The target was an XRE family transcriptional regulator from Pseudomonadota, possibly a single domain of it.

Target sequence: MSDDHIFRKRIECKLELDHVSKETGISAKLIRAIEKADKKPFSSVLSYKMTERKLDSYYAIKLNVSHKKNTIPSFLRSKIGSQ

Starting nanobody, numbered sequentially along the chain: QVQLVESGGGLVQAGGSLRLSCAVSGRILSVSGMGWFRQAPGKEREFVATISGSGGTTLYADSVKGRFTISRDTAKNMVFLQMNSLKIEDTALYYCAVDLYFDSSSSPKEDEYDYWGQGTQVTVSS

In silico complex, binder last:
Amino acid sequence: MSDDHIFRKRIECKLELDHVSKETGISAKLIRAIEKADKKPFSSVLSYKMTERKLDSYYAIKLNVSHKKNTIPSFLRSKIGSQ
Amino acid sequence: QVQLVESGGGLVQAGGSLRLSCAVSGRILSVSGMGWFRQAPGKEREFVATISGSGGTTLYADSVKGRFTISRDTAKNMVFLQMNSLKIEDTALYYCAVDLYFDSSSSPKEDEYDYWGQGTQVTVSS
């Protein structure tokens, strides 16, 4: 597993996949694929990267709102010993 | 790392009840799907019930519908299976499992589940 940062952001925000799907308009299938770093369901590498970028932007907004309510523990922002 | 520990199994007479518990440890999982599966001797492991992270979506195998209830305590990161009107055919090793990527369109298949407990034995006698 090479890159799971989208998955980690969803867990950090404490959001269900269906919730993210509803708010972003991105299908749950494609979000799950992004979270697993699986490019197969995407028509192109560009489509994959644009979807990932949309999710990154979504989580940037969510983390800003979450920061106003709660401090996010540092252990949730990093993985130690795992690559 | 996610670790799952089932408890509450035992010997019970047909028509009786048991409540299984699954304690989930690790960094995450309050938003992950949770499921119960069971495996009788000489049979393949089969789906029993699943519940969404929020608890708003549940699904049951036809064989347990109306008798079993899955629930969760999100604050304690625990999942429960209330088993009523138990039958001899409910005898099995019951497993708790986590689907990290659960959504309402997910299939109730064991290959969708990422982490598994060791199981708790339920034995129903006549």

Nothing here was measured; every structure and effect is a computed prediction.

## Mutant 1: positions 100, 102 and 105

With Leu100Ile, Phe102Lys and Ser105Thr in CDR3, the nanobody was predicted to associate far less readily than the starting design. Leu100 had rested against target Phe7 and hydrogen-bonded through the backbone to target Arg10, while the other two positions made only glancing contact. No reliable pose emerged, and the three effects could not be separated.

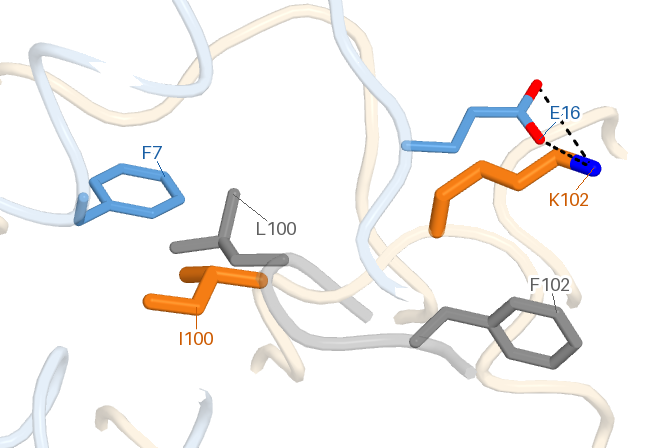
Leu100Ile and Phe102Lys with target Phe7 and Glu16, showing old side chains in gray, new ones in orange and target residues in blue. Here and below, any dashes link polar atoms that lie close in one sampled model; the text counts only contacts that most of the models share.

## Mutant 2: position 100

The Leu100Glu mutant's predicted engagement faded sharply. No dependable placement was found, plausibly because a carboxylate is a poor substitute for leucine against the aromatic ring of target Phe7.

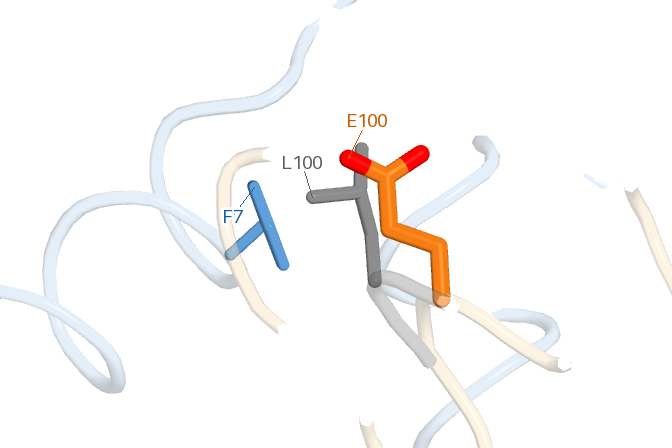
Leu100Glu beside target Phe7.

## Mutant 3: positions 28, 100 and 106

Ile28Leu, Leu100Ile and Ser106Asp brought a large expected loss of affinity. The pose became uncertain once three contacts were altered: CDR1 Ile28 with target Ile11, Leu100 with target Phe7, and the hydrogen bond from CDR3 Ser106 to target Arg32. Leu100Ile recurred here, suggesting without proving that side-chain shape mattered.

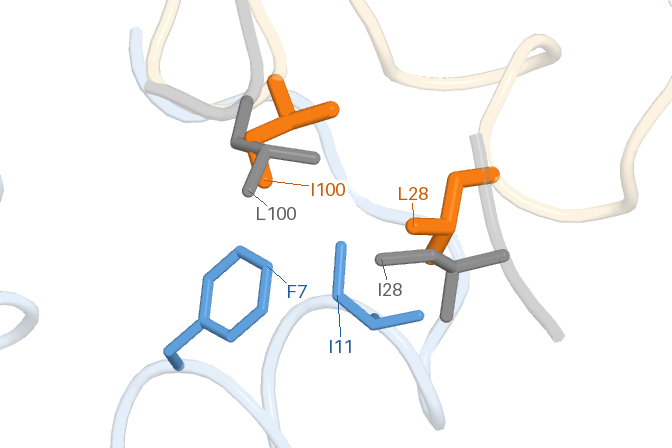
Leu100Ile and Ile28Leu with target Phe7 and Ile11.

## Mutant 4: position 101

The Tyr101Lys mutant was modelled as associating much less readily, and could not be placed reliably. Tyr101 had lain against the target's helical residues Phe7, Arg32, Glu35 and Lys36. Lysine probably suffered from lacking a ring and bringing positive charge near two basic residues.

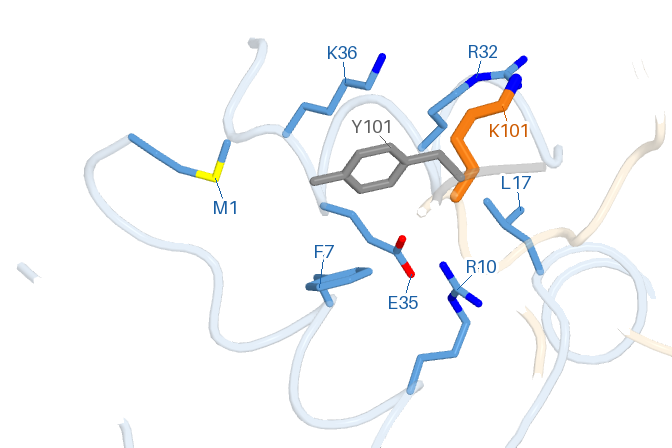
Tyr101Lys, laid onto the earlier pose, with target residues including Phe7, Arg32, Glu35 and Lys36.

## Mutant 5: positions 28, 103 and 104

With Ile28Tyr, Asp103Arg and Ser104Lys, predicted engagement weakened. CDR3 Asp103 had formed a salt bridge with target Arg32, and Ser104 had hydrogen-bonded to target Asp18. Reversing the charge at 103 may have caused repulsion, but no trustworthy pose was available to distinguish this from the other mutations.

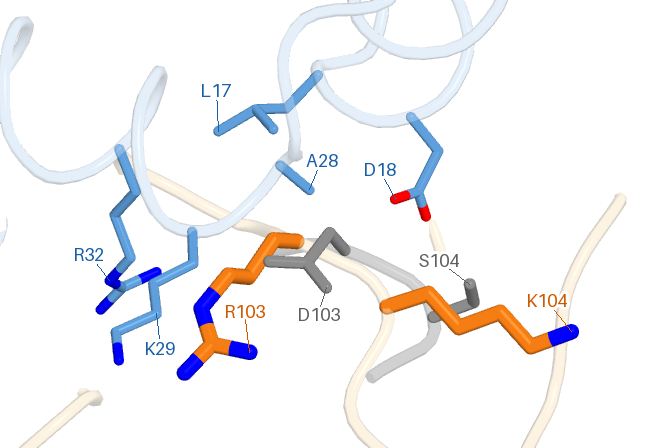
Asp103Arg and Ser104Lys with target residues including Asp18, Ala28 and Arg32.

## Mutant 6: positions 53, 105 and 106

Gly53Leu, Ser105Leu and Ser106Ala were predicted to cost much affinity, and left the pose unresolved. CDR2 Gly53 had made a backbone hydrogen bond to target Glu16, which leucine may have crowded. Alanine also lacked the hydroxyl that Ser106 had offered target Arg32.

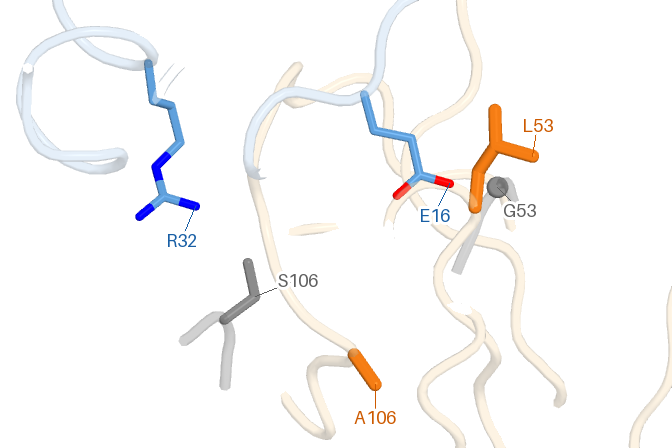
Gly53Leu and Ser106Ala, laid onto the earlier pose, with target Glu16 and Arg32.

## Mutant 7: position 106

The Ser106Arg mutant was predicted to associate more readily and became the best design so far. Serine's hydrogen bond gave way to packing against target Arg32, despite the nearby positive charges of that residue and target Lys36. Guanidinium groups can stack, so the added contact may have outweighed the repulsion.

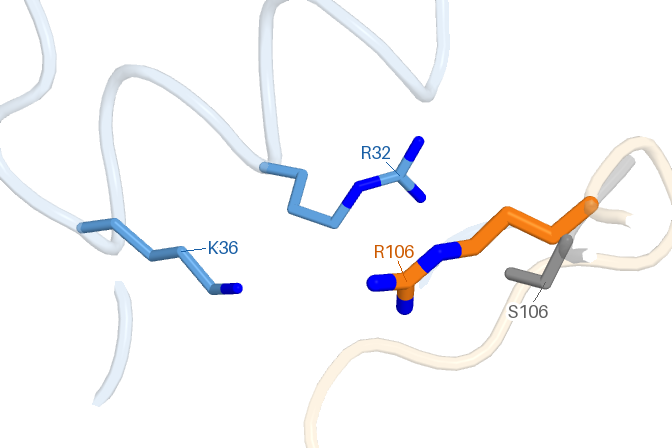
Ser106Arg with target Arg32 and Lys36.

## Mutant 8: positions 101 and 103

On the Arg106 background, Tyr101Asn and Asp103Asn greatly reduced modelled engagement, leaving no credible pose. The pair removed both the ring beside target Phe7 and the charge paired with target Arg32; either loss could have been responsible.

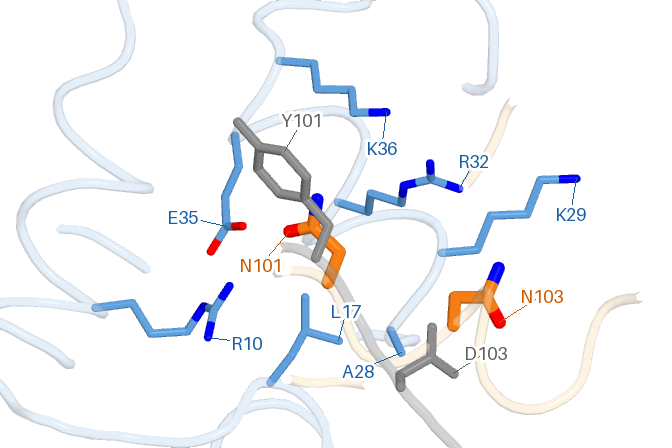
Tyr101Asn and Asp103Asn with target residues including Arg32, Glu35 and Lys36.

## Mutant 9: positions 103 and 104

Asp103Leu with Ser104Lys gave a predicted loss of affinity. Leu103 exchanged the salt bridge for packing on target Leu17, Ala28 and Arg32, while the nanobody's Glu112 took over pairing with Arg32. Lys104 kept the backbone hydrogen bond to target Asp18 but lost serine's side-chain bond, one possible source of the decline.

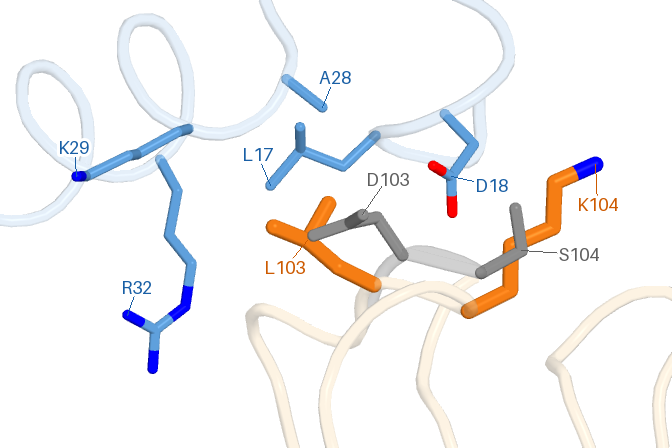
Asp103Leu and Ser104Lys with target residues including Leu17, Asp18, Ala28 and Arg32.

## Mutant 10: position 103

The Asp103Gln mutant was expected to associate far less readily than the best design so far, and had no reliable pose. Glutamine presumably offered neither a charge for target Arg32 nor a compact nonpolar surface for target Ala28.

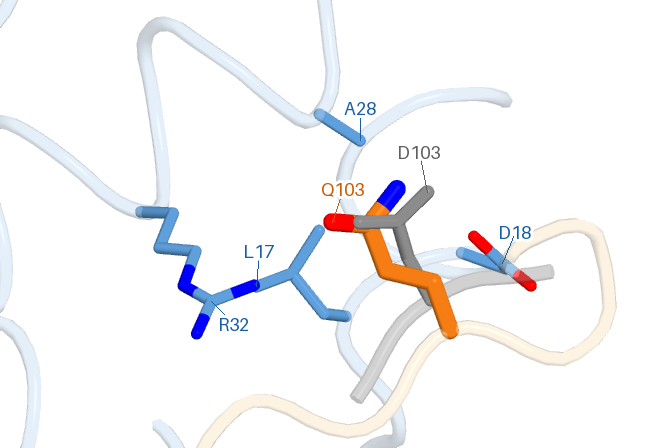
Asp103Gln with target Leu17, Asp18, Ala28 and Arg32.

## Mutant 11: positions 52, 54 and 106

Predicted engagement fell steeply with Ser52His, Ser54Gly and Arg106Lys, and the placement became uncertain. In CDR2, Ser52 had only grazed target Glu16, whereas Ser54 had hydrogen-bonded to it through both backbone and side chain. Glycine removed that hydroxyl, and lysine removed the guanidinium beside target Arg32, but neither effect was isolated.

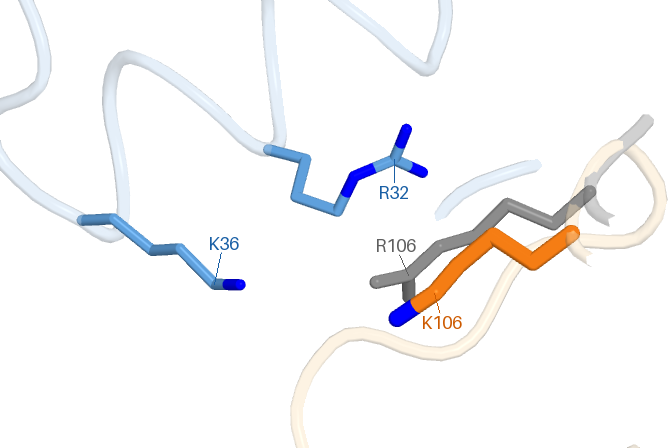
Arg106Lys with target Arg32 and Lys36.

## Mutant 12: positions 31 and 54

Val31Ser and Ser54Arg produced a large computed loss of affinity, without a dependable pose. CDR1 Val31 had nestled against target Ile11 and the loop residues Lys14 and Leu15. Serine may have been too polar there, or arginine too bulky beside target Glu16 despite its complementary charge.

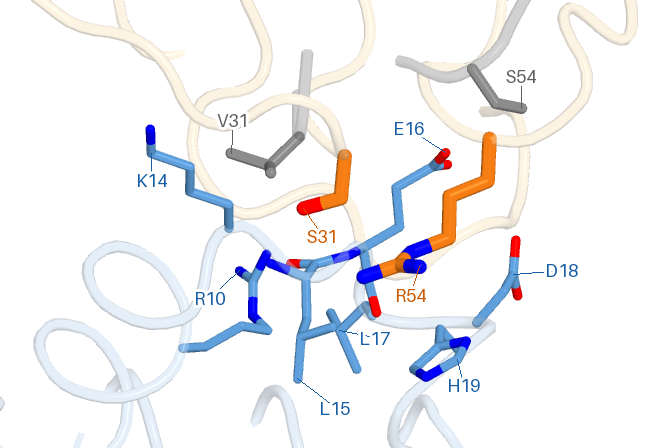
Val31Ser and Ser54Arg, laid onto the earlier pose, with target residues including Lys14, Leu15 and Glu16.

## Mutant 13: positions 101 and 102

With Tyr101His and Phe102Tyr, the nanobody was predicted to associate more readily, and both mutations were carried forward alongside Arg106. His101 retained tyrosine's four packing partners and added a hydrogen bond to target Glu35, while Tyr102 merely brushed target Leu17 and Asp18. The nanobody's Glu112 also gained a salt bridge to target Lys36. Histidine's new bond was a plausible, though unisolated, explanation.

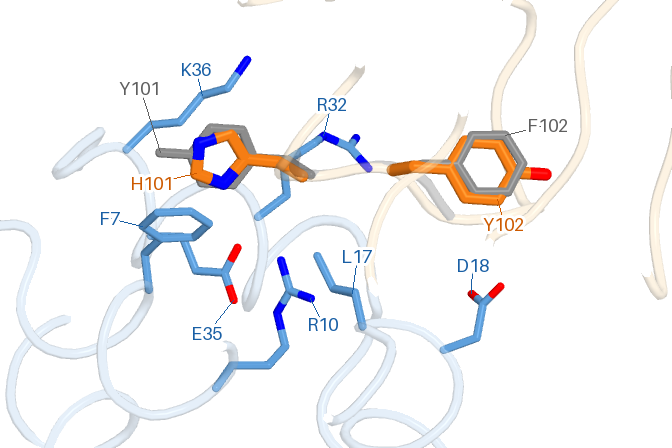
Tyr101His and Phe102Tyr, with the old binder laid onto the new pose, beside target residues including Phe7, Asp18 and Glu35.

## Mutant 14: positions 101 and 106

The reversions His101Tyr and Arg106Ser sharply weakened predicted engagement. The hydrogen bond to target Glu35 disappeared, and packing on target Arg32 reverted to a serine hydrogen bond. Val31 also lost its contacts with target Arg10 and Ile11, and Glu112 its salt bridge. Tyr102 alone thus did not sustain the earlier gains.

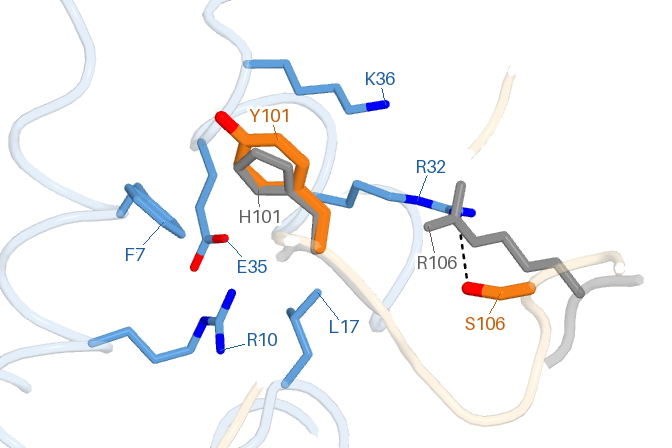
His101Tyr and Arg106Ser with target residues including Phe7, Arg32 and Glu35.

## Mutant 15: position 26

Gly26Tyr made no real difference to predicted affinity and was not retained. Neither residue at this CDR1 position held a lasting contact with the target.

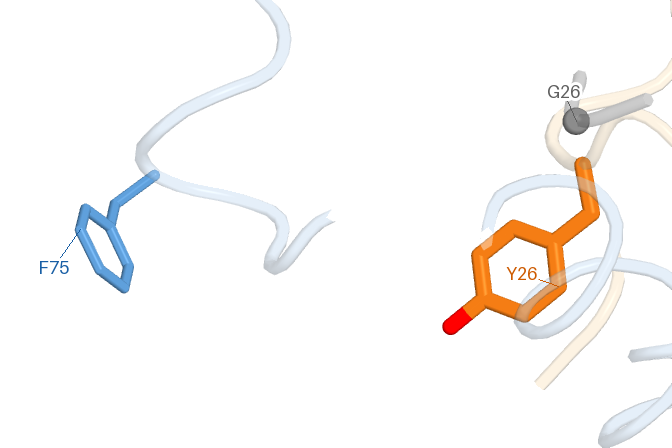
Gly26Tyr with target Phe75.

## Mutant 16: positions 54, 103 and 112

The mutant combining Ser54Gln, Asp103Val and Glu112Asp was modelled as associating more readily and became the best design so far. Gln54 kept the backbone bond to target Glu16, with packing replacing the side-chain bond. Val103 lay against target Leu17, Ala28 and Arg32, removing an acid from beside target Asp18. In CDR3, the salt bridge at 112 moved from target Lys36 to Arg32, perhaps compensating for Asp103. Leu103 had touched the same residues in a less favorable mutant, so this packing alone did not explain the gain.

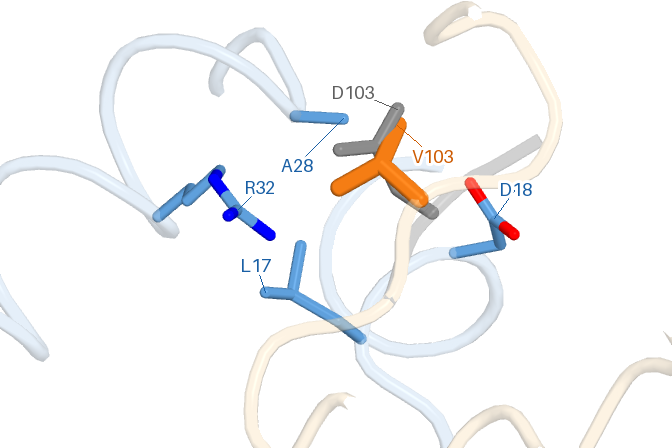
Asp103Val with target Leu17, Asp18, Ala28 and Arg32.

## Mutant 17: position 112

Asp112Tyr markedly diminished expected engagement. Aspartate had both packed against and formed a salt bridge with target Arg32, whereas tyrosine scarcely reached it. That charge pair therefore appeared important in this design.

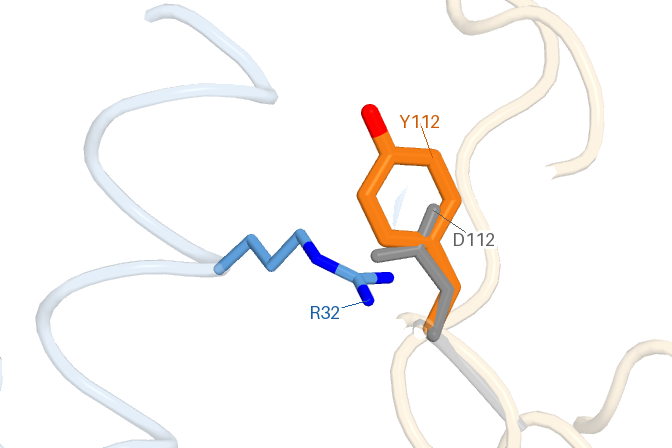
Asp112Tyr beside target Arg32.

## Mutant 18: positions 100, 104 and 112

Leu100Pro, Ser104Lys and Asp112Pro caused a large predicted loss of affinity. Pro100 preserved leucine's contacts, but Lys104 lost the side-chain bond to target Asp18, and Pro112 the salt bridge to target Arg32. Val31 lost contact with target Arg10 and Lys14, and Gly53 its bond to target Glu16. A new salt bridge from the nanobody's Asp114 to target Lys36 evidently did not compensate.

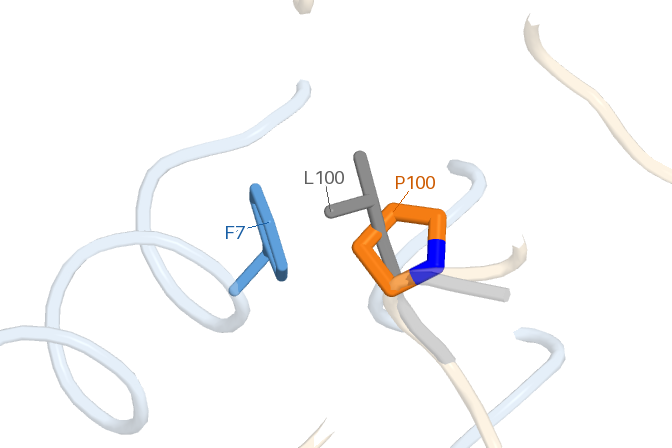
Leu100Pro beside target Phe7.

## The resulting design

Mutant 16 was the best overall, with a confidently modelled interface and far stronger predicted binding than the start. It carried Ser54Gln, Tyr101His, Phe102Tyr, Asp103Val, Ser106Arg and Glu112Asp.

Final sequence: QVQLVESGGGLVQAGGSLRLSCAVSGRILSVSGMGWFRQAPGKEREFVATISGQGGTTLYADSVKGRFTISRDTAKNMVFLQMNSLKIEDTALYYCAVDLHYVSSRSPKEDDYDYWGQGTQVTVSS

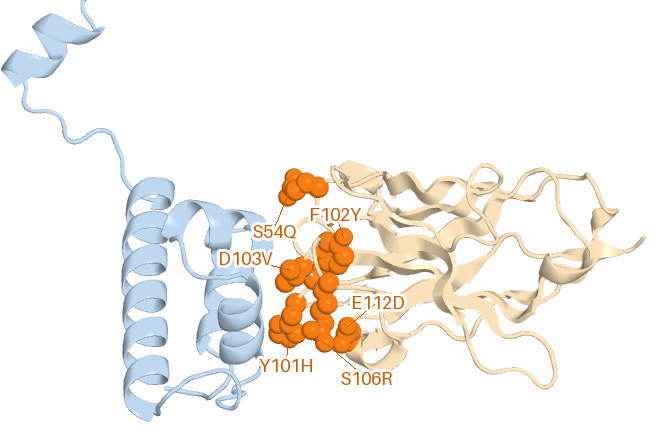
The final complex, with the target in pale blue, the binder in pale orange and side chains differing from the start as orange spheres.

## What the predictions favored

The interface centered on CDR3 and target Arg32. The predictions favored an acidic partner for this arginine, finally the binder's Asp112, with Arg106 packed alongside. They also favored leucine at 100 against target Phe7, a ring at 101 (histidine also bonded to target Glu35), and serine at 104 for target Asp18. Valine suited 103 in combination with Gln54 and Asp112. Outside CDR3, nonpolar Ile28 and Val31 covered target Ile11 and the adjoining loop, while Gly53 and Gln54 held target Glu16 through backbone bonds.

The clearest substitutions to avoid were glutamate at 100, lysine at 101, glutamine at 103 and tyrosine at 112, each strongly disfavored on its own. Lysine at 104 and isoleucine at 100 were also suspect, although they were tested only in combinations.